User: The target is the type I restriction modification DNA specificity domain-containing protein from Streptococcus, and the binder is a 78-residue minibinder. Every structure and every outcome discussed here is a computed estimate, and only experiments could confirm any of it.
Target sequence: MPQNPTSNPEKKTYLLSELVDCFKGKAVPSKAEAGDIRIINLSDMSPLGIDYHNLRTFQDEQRSLLKYLLQEGDVLIASKGTVKKVAIFEEQDYPVVASANITILRPTQHIRGYYLKLFFDSEEGQQALENANKGKAVMNISTKELLNIAIPSIPLFRQDYLIQRYKQGLNDYKRKIARAEQEWERIQNDIRQQLS
Starting binder sequence: MDEEDIEEVIERLEDFVEFMEEFIEIIREYKEKVKNSDEEMKEEFREFVQDAKEYIEEDAEEVEEFVKEVIKREKKKQ

Predicted structure:
């Protein structure tokens, strides 16, 4: 019986710079006129993803937007703050940019954006971000430091499987949270009625 | 089991079905893409398909444990 070589190929890694194109978000003044373009700010990002329902709008020329427009699978990462925030942009039926304090990592053909999010959310990924932050109490990682992080290489079909499991778990978690919030509201209303 | 407990079981079973459907889709897509790849990638794909047994068993165990917990809640309510 032939033994398949299992699988002891040495694990390959790539620098993040080899896997993504990287750019900063767009600076949009707070007083900018409302319009057809939406902007994601840090406050719109959470562990559960991006909240698309309340995005601020602004107006600008199409030519000045082209280099900032987000695409399906773009990784948005906050480079500053006490909370590490990594989210994946999901295609919308309107133009969207990110704010200037967000860095965008656009995956190439070798990597899925969701896989990068899974890595950065993992213990190994968190340690890599901590190392790149060089022990500062407040997260402030330069683009250069971010792009030097080593990312484990796995085949795209394994990335796609992990992403499938992540998305299923996230949807289940969201359903459970919605149910818990409804039950808590019911309890609070019942108590309020008894006090009235 | 009350109606909410039954609905939770249905949702968990639907998640299991969706898991299987999405896993099949990955296998179908990459079965074709890997044909023209090098031998290392073909071996990686074969290992991925062989791992299907573990993935299926793990999710089935989670479904079983979930249903056991729902039954346990009903006994405590009595």
């Amino acid at each position: 019986m032939p033994q398949n070589p299992t699988s002891n190929p040495e694990k390959k890694t790539y620098l993040l710079s080899e896997l993504v194109d990287c750019f900063k978000g767009k600076a949009v003044p707070s007083k900018a006129e409302a319009g057809d373009i939406r902007i994601i700010n840090l406050s719109d990002m959470s562990p559960l993803g991006i909240d698309y329902h309340n995005l601020r709008t602004f107006q600008d020329e199409q030519r000045s937007l082209l280099k900032y427009l987000l695409q399906e699978g773009d990784v948005l990462i906050a480079s500053k703050g006490t909370v590490k925030k990594v989210a994946i942009f999901e295609e919308q039926d309107y133009p969207v940019v990110a704010s200037a304090n967000i860095t965008i990592l656009r995956p190439t053909q070798h990597i899925r954006g969701y896989y990068l999010k899974l890595f950065f959310d993992s213990e190994e990924g968190q340690q890599a971000l901590e190392n790149a932050n060089k022990g500062k109490a407040v997260m402030n990682i330069s683009t250069k430091e971010l792009l030097n992080i080593a990312i484990p290489s796995i085949p795209l079909f394994r990335q796609d499987y992990l992403i499938q499991r992540y998305k299923q778990g996230l949807n289940d978690y969201k359903r459970k949270i919605a149910r818990a919030e409804q039950e808590w509201e019911r309890i609070q209303n019942d108590i309020r009625q008894q006090l009235s | 089991m009350d109606e909410e407990d039954i609905e939770e079981v249905i949702e968990r079973l639907e998640d299991f079905v969706e898991f299987m459907e999405e896993f099949i889709e990955i296998i179908r897509e990459y079965k074709e893409k890997v044909k023209n790849s090098d031998e290392e990638m073909k071996e990686e794909f074969r290992e991925f398909v062989q791992d299907a047994k573990e993935y299926i068993e793990e999710d089935a165990e989670e479904v079983e444990e979930f249903v056991k917990e729902v039954i346990k809640r009903e006994k405590k309510k009595q």
Rate Glu18His/Phe48Tyr/Asp51His/Glu62Gln as positive, negative, or null for predicted affinity.

Reply: Negative, most likely, and by a large margin; the starting design remains the best design so far. In that design, Phe48 on binder helix 2 packs against target Phe157, Arg158 and Tyr161, and Asp51 forms a salt bridge with target Arg158. Glu18 and Glu62 only graze target Gln168 and Arg165. The variant has no reliable predicted pose, so its new contacts can't be read. Losing the acid that pairs with Arg158 may contribute, but the four replacements can't be separated.

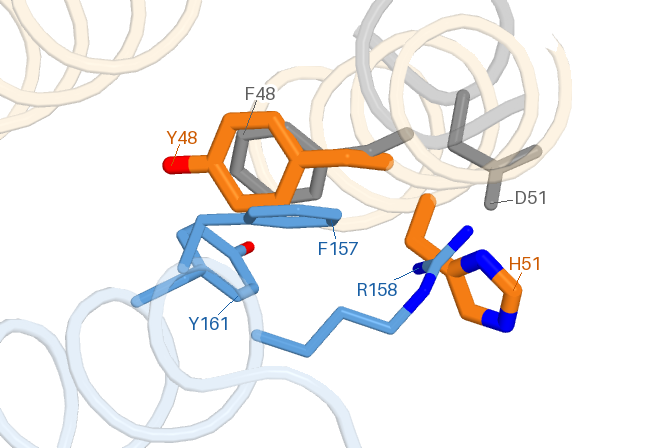
Phe48Tyr and Asp51His near target Phe157, Arg158 and Tyr161, with old side chains gray, new ones orange and target residues blue. Here and below, any dashes link polar atoms that lie close in one sampled model; the description keeps to bonds found in a majority of the models.

User: Would the Glu18Leu/Val34Ile/Glu44Gln/Phe48Ser variant be a stronger or a weaker candidate for binding the target?

Reply: Weaker, it seems, and the predicted drop is large, so nothing carries forward. Phe48 is again the binder residue with the most contact to lose, against target Phe157, Arg158 and Tyr161. Glu44, also on helix 2, packs on target Pro155, while Val34 and Glu18 on helix 1 make only slight contact with target Phe157 and Gln168. No trustworthy pose emerges for the variant. A likely factor is that serine is too small and polar to replace a phenyl ring beside Phe157 and Tyr161, though the other replacements may matter too.

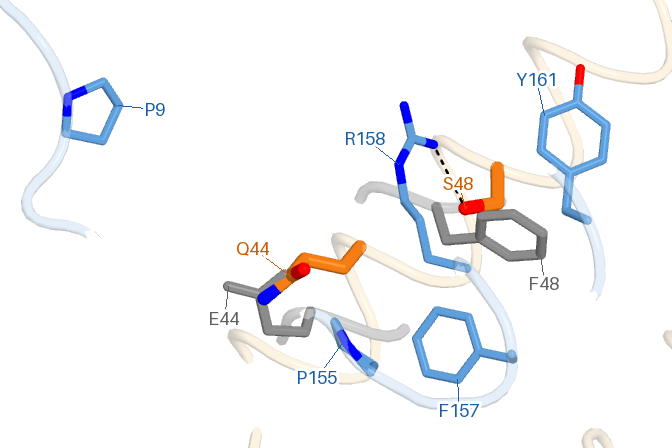
Glu44Gln and Phe48Ser, with target Pro9, Pro155, Phe157, Arg158 and Tyr161.

User: Evaluate Glu11Lys/Tyr30Trp/Tyr55Phe/Glu62Asn: better binder, worse binder, or equivalent?

Reply: Equivalent, by prediction, so the best design so far is unchanged. The contacts alone would suggest a loss. On helix 1, Glu11 gives up salt bridges with target Arg175 and Arg179 when it becomes lysine, and Trp30 keeps Tyr30's packing on target Leu156 and Phe157 but not its hydrogen bonds to Arg112 and Asp160. On helix 2, Phe55 still packs on target Tyr161 without the hydrogen bond to Arg158, and Asn62 loses a slight contact with Arg165. Why these losses cost so little isn't clear from the contacts; the retained aromatic packing may help.

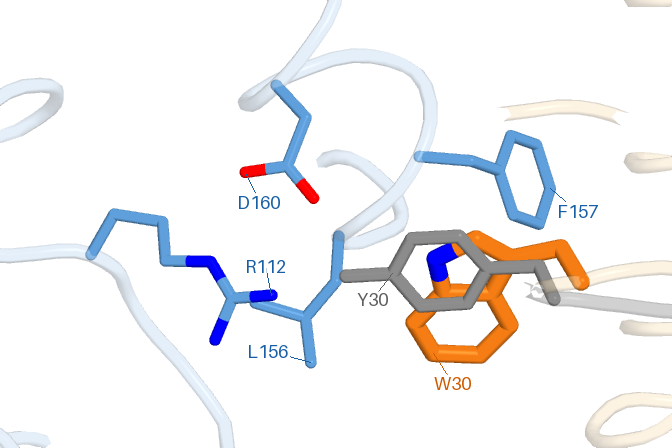
Tyr30Trp, with target Arg112, Leu156, Phe157 and Asp160.

User: Rate Asp15Ser/Glu22Lys as positive, negative, or null for predicted affinity.

Reply: Positive, most likely, and this variant becomes the best design so far. Both residues are on binder helix 1. Asp15 has a salt bridge with target Arg175 but also sits close to target Asp172, which has the same charge. Ser15 gives up the salt bridge, keeps the backbone hydrogen bond to target Gln168, and adds side-chain hydrogen bonds to Gln168 and Asp172. Lys22 packs on target Gln164 just as Glu22 did. Relief of the repulsion at Asp172 is a plausible reason for the gain, although the two replacements come together.

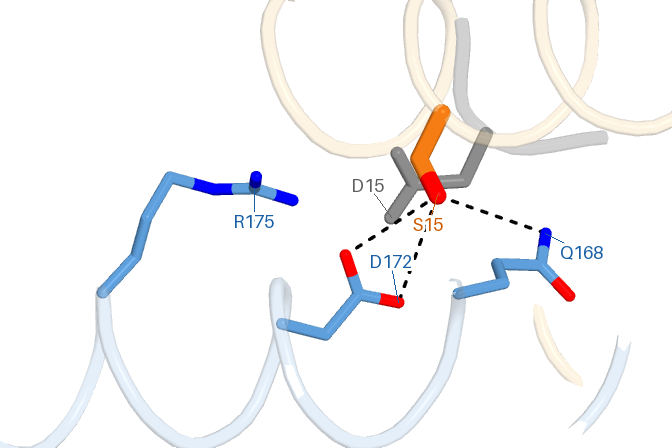
Asp15Ser, with target Gln168, Asp172 and Arg175.

User: Would the Glu8Asn/Arg12Glu/Phe19Asn/Tyr30His variant be a stronger or a weaker candidate for binding the target?

Reply: Stronger, it seems, and all four helix 1 replacements carry forward in the predicted best design so far. Asn8 loses Glu8's salt bridge with target Arg179 but still packs there, with a backbone hydrogen bond to Arg179 and a side-chain one to Gln182. Arg12 paired with target Asp172; Glu12 sits near that like charge but pairs with Arg175 and Arg179. Asn19 trades much of Phe19's packing for a hydrogen bond to target Gln164. His30 keeps the packing on Leu156 and Phe157 and the hydrogen bond to Asp160, losing only the one to Arg112. Glu12's attraction to two arginines may help, but no single replacement can take the credit.

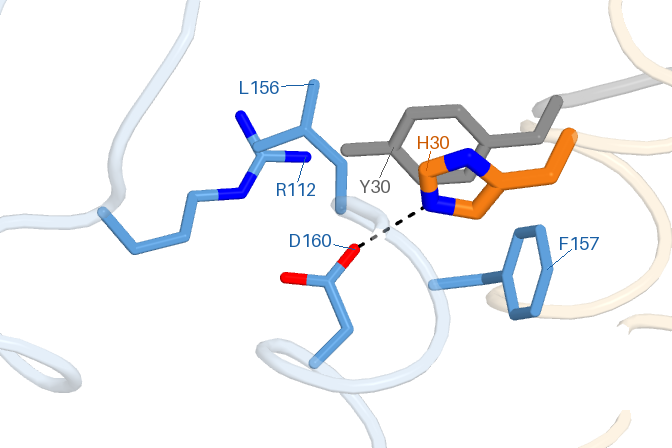
Tyr30His, with target Arg112, Leu156, Phe157 and Asp160.

User: Evaluate Phe23Arg/Glu40Leu/Glu44Asp/Phe48Ile: better binder, worse binder, or equivalent?

Reply: Worse binder, by a large predicted margin, so the best design so far stands. Phe23 on helix 1 packs on target Tyr161 and Gln164. Arg23 instead hydrogen-bonds to Gln164 and Gln168 and lies near target Arg165, where like charges probably repel. On helix 2, Asp44 keeps Glu44's contacts with target Phe157 and Arg158, and Ile48 still packs on Phe157 and Tyr161. Leu40 touches nothing on the target. Elsewhere, binder Glu11 and Asp51 lose salt bridges with target Arg179 and Arg158. The damage can't be assigned to one position.

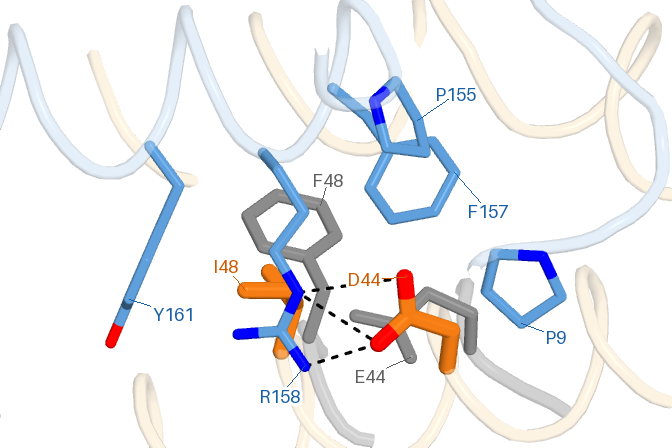
Glu44Asp and Phe48Ile, with target Pro9, Pro155, Phe157, Arg158 and Tyr161.

User: Rate Glu12Gln/Ile26Met/Phe48Pro/Asp59Ser as positive, negative, or null for predicted affinity.

Reply: Negative, most likely, and strongly so; none of these replacements is kept. Before the change, binder Glu12 forms salt bridges with target Arg175 and Arg179, Ile26 packs on target Asp160, Phe48 packs on Phe157 and Tyr161, and Asp59 makes a glancing contact with Gln168. Afterward the prediction offers no dependable pose to compare. Proline fits poorly within a helix, so Phe48Pro is a reasonable suspect, but the variant doesn't isolate it.

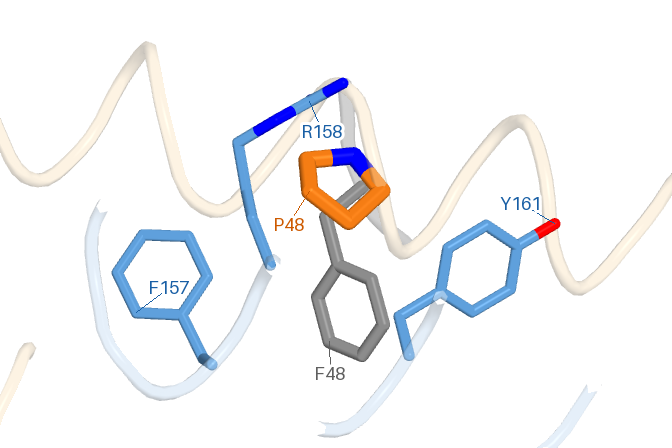
Phe48Pro, with target Phe157, Arg158 and Tyr161.

User: Would the Asn8Gln/His30Met variant be a stronger or a weaker candidate for binding the target?

Reply: Weaker, it seems, with a large predicted loss, so Asn8 and His30 stay. Both are on binder helix 1. Asn8 packs on target Arg179 and hydrogen-bonds to Arg179 through its backbone and to Gln182 through its side chain. His30 packs on target Leu156 and Phe157 and hydrogen-bonds to Asp160. The variant's binding pose is too uncertain to interpret. Methionine could still pack but can't replace histidine's hydrogen bond, which may be part of the problem. The old contacts don't explain why the drop is so severe.

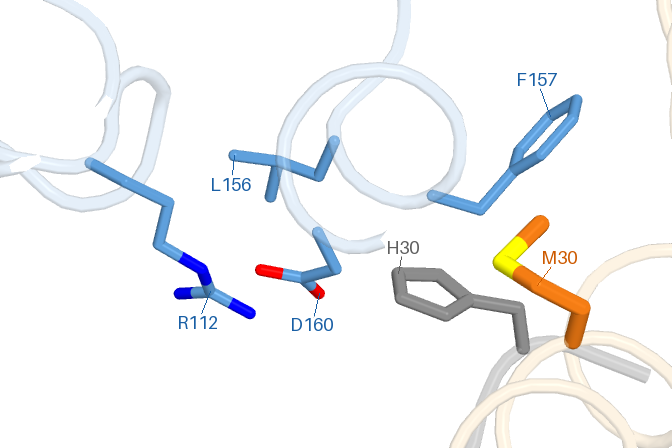
His30Met, with target Arg112, Leu156, Phe157 and Asp160.

User: Evaluate Ile6Arg/Val9Ile/Phe23Met/Met41Ile: better binder, worse binder, or equivalent?

Reply: Better binder, by prediction, and the variant becomes the best design so far. On helix 1, Met23 packs on target Tyr161 and Gln164 as Phe23 did, so a flexible nonpolar side chain appears to suit that spot. Positions 6 and 9 have no steady target contact before or after. On helix 2, Ile41 makes only slight contact with target Phe157, where Met41 packed on both Pro155 and Phe157. Nearby, binder Ile26 now also packs on Gln164, and Tyr55 packs on Tyr161. These shifts don't show which replacement brings the gain.

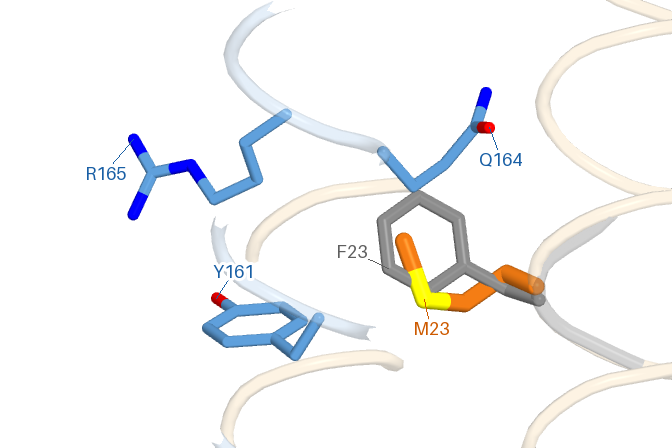
Phe23Met, with target Tyr161, Gln164 and Arg165.

User: Rate Arg28Lys/Glu39Gly as positive, negative, or null for predicted affinity.

Reply: Null, most likely, so the best design so far keeps Arg28 and Glu39. Neither Arg28 on helix 1 nor Glu39 on helix 2 has a steady contact with the target, and neither do their replacements. Arg28Lys also preserves the positive charge. With no direct interaction to gain or lose, a flat prediction is unsurprising.

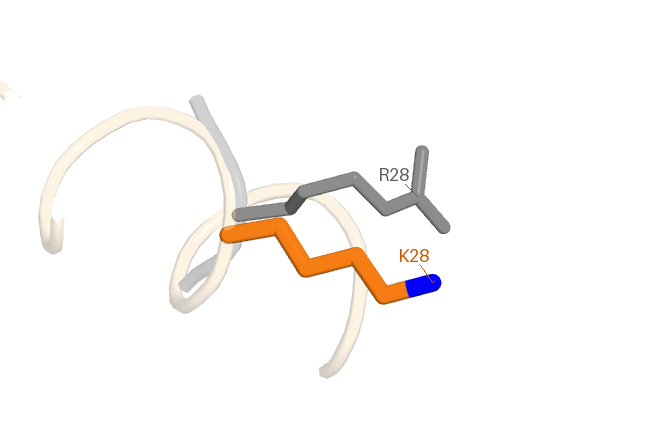
Arg28Lys, at a position with no target residue close enough to be drawn.

User: Would the Glu4Asp/Glu25Lys/Asn36Asp/Lys77Glu variant be a stronger or a weaker candidate for binding the target?

Reply: Neither; it seems equivalent in the predictions, and the best design so far is retained. Glu4, near the start of binder helix 1, packs on target Gln182 and forms a salt bridge with target Arg186. Asp4 has the same charge on a shorter side chain and makes only slight contact with both. Positions 25, 36 and 77 have no steady target contact before or after, even though two of them reverse charge. The weakened contact at position 4 apparently costs little here.

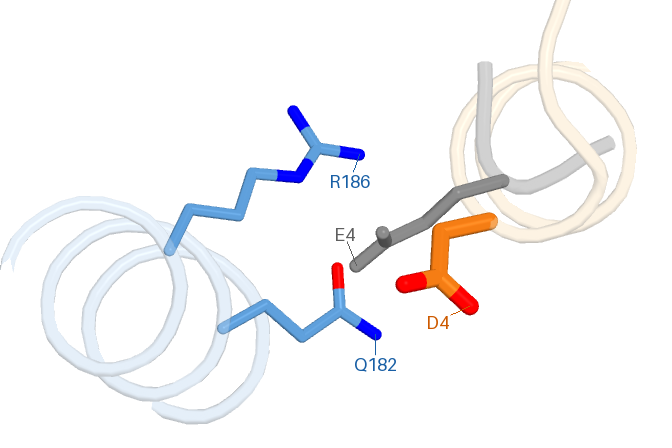
Glu4Asp, with target Gln182 and Arg186.

User: Evaluate Asn8Lys/Asp51Pro: better binder, worse binder, or equivalent?

Reply: Worse binder, with a large predicted loss, so neither replacement is kept. Asn8 on helix 1 packs on target Arg179 and hydrogen-bonds to it through both backbone and side chain. Asp51 on helix 2 forms a salt bridge with target Arg158 and a backbone hydrogen bond to Tyr161. No credible pose is predicted for the variant. Lysine would bring a positive charge toward Arg179, and proline removes the acid that pairs with Arg158; either could hurt, and the result doesn't separate them.

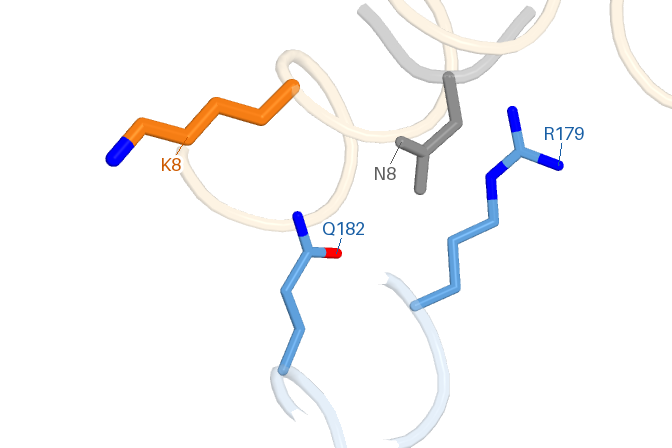
Asn8Lys, with target Arg179 and Gln182.

User: Rate Glu57Ala/Lys72Glu as positive, negative, or null for predicted affinity.

Reply: Null, most likely, and the best design so far is unchanged. Both positions are on binder helix 2, and neither touches the target steadily before or after replacement. Even the charge reversal at position 72 has no clear predicted effect, probably because it lies away from the contact surface.

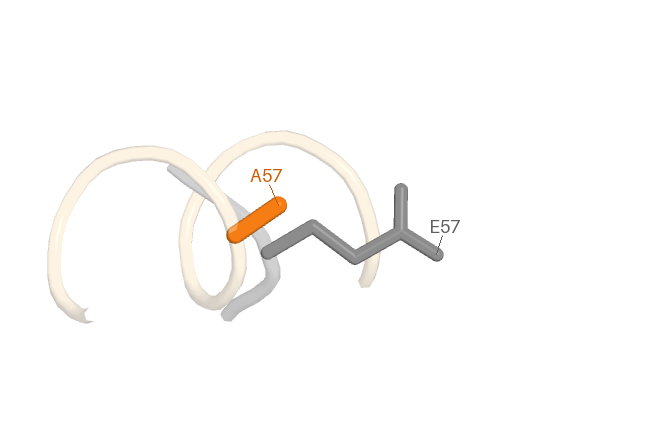
Glu57Ala, at a position with no target residue close enough to be drawn.

User: Would the Glu4Asp/Glu12Gln variant be a stronger or a weaker candidate for binding the target?

Reply: Neither; it seems equivalent by prediction, so Glu4 and Glu12 remain. This time Asp4 keeps both the packing on target Gln182 and the salt bridge with Arg186. Gln12 exchanges Glu12's salt bridges with target Arg175 and Arg179 for a hydrogen bond to Arg179. It also removes a negative charge from beside target Asp172, which may offset some of the lost attraction.

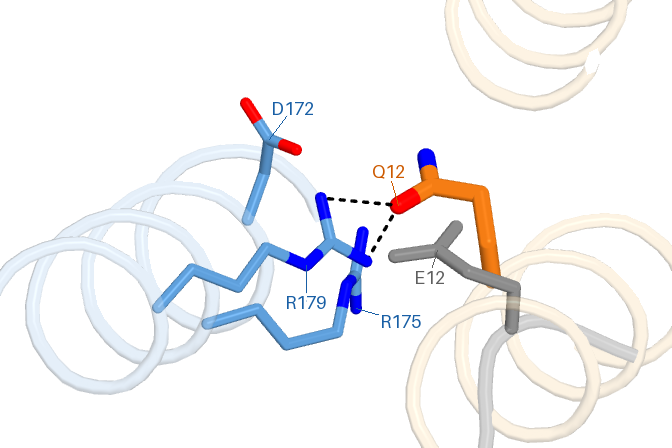
Glu12Gln, with target Asp172, Arg175 and Arg179.

User: Evaluate Glu4Asp/Arg28Lys: better binder, worse binder, or equivalent?

Reply: Equivalent, by prediction, and the best design so far stays in place. Asp4 preserves the salt bridge with target Arg186 but no longer packs on Gln182. Lys28, like Arg28, has no steady target contact. Binder Tyr55 also loses its packing on target Tyr161. Keeping the acidic charge near Arg186 may be enough to hold the prediction level.

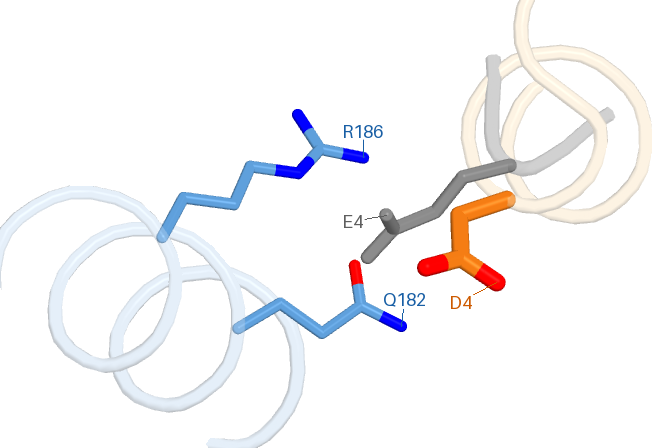
Glu4Asp, with target Gln182 and Arg186.

User: Rate Met23Leu/Ile41Tyr/Glu47Arg/Phe66Leu as positive, negative, or null for predicted affinity.

Reply: Negative, most likely, by a large margin, so none of the four is adopted. The predicted pose shifts. Leu23 keeps Met23's packing on target Tyr161 but not on Gln164, and Leu66 on helix 2 loses Phe66's packing on Arg179. Tyr41 actually gains packing on Pro155 and Phe157, while position 47 only skims Arg158 either way. Binder Glu4 loses its contacts with Gln182 and Arg186, and Asn8 loses its backbone hydrogen bond to Arg179. The added packing at position 41 apparently can't make up for these losses, but their source isn't isolated.

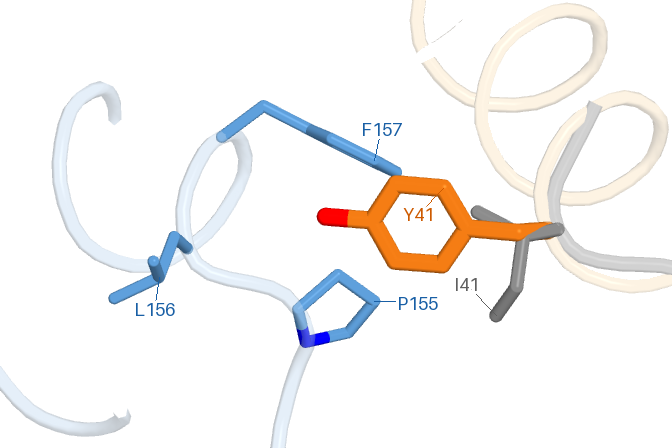
Ile41Tyr, with target Pro155, Leu156 and Phe157.

User: Which design ends up best, and what does this target want from a binder?

Reply: The overall best is the Ile6Arg/Val9Ile/Phe23Met/Met41Ile variant, which also carries Asp15Ser/Glu22Lys and Glu8Asn/Arg12Glu/Phe19Asn/Tyr30His. It is predicted to be far better than the starting design.
Final binder sequence: MDEEDRENIIEELESFVENMEKMIEIIREHKEKVKNSDEEIKEEFREFVQDAKEYIEEDAEEVEEFVKEVIKREKKKQ

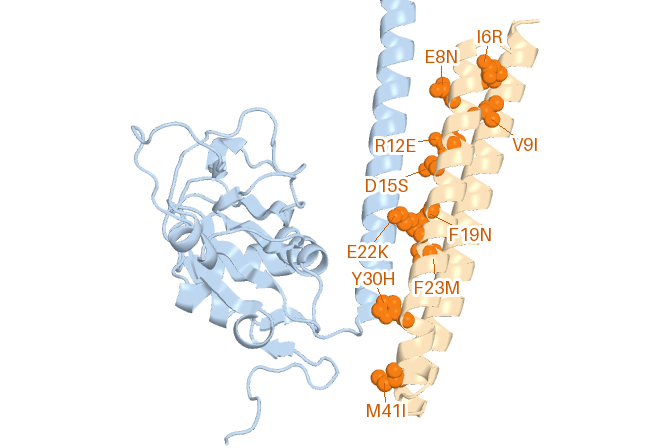
The whole final complex, with the target pale blue, the binder pale orange and side chains that differ from the start shown as orange spheres.

The predictions favor a binder that matches a nonpolar patch and a charged, polar stretch of the target. Around target Leu156, Phe157 and Tyr161, binder Phe45 and Phe48 supply aromatic packing. Tyr, Ser, Ile and Pro at position 48 all appear in much weaker variants, always with other replacements, so keeping Phe is the cautious choice. Position 23 favors a nonpolar side chain; Met is in the best design, while Arg and Leu occur in losing combinations. At position 30, His combines packing with a hydrogen bond to target Asp160. Trp is tolerated in one combination, and Met appears in a poor one.

Along the target's arginines, acidic binder residues are useful: Glu4 near Arg186, Glu11 and Glu12 near Arg179, and Asp51 near Arg158. They aren't equally strict. Asp4 is tolerated repeatedly, and Lys11 and Gln12 each appear in a neutral variant, whereas His51 and Pro51 occur only in strongly weakened ones. Small polar residues suit positions 8 and 15, where Asn8 meets Arg179 and Ser15 hydrogen-bonds to Gln168 and Arg175.

What to avoid, with the doubt that bundled replacements leave, is added positive charge facing the arginines, proline within the contacting helices, and loss of the aromatic ring at position 48. Positions without target contact, such as 28, 57 and 72, offer more freedom but little evidence of gain.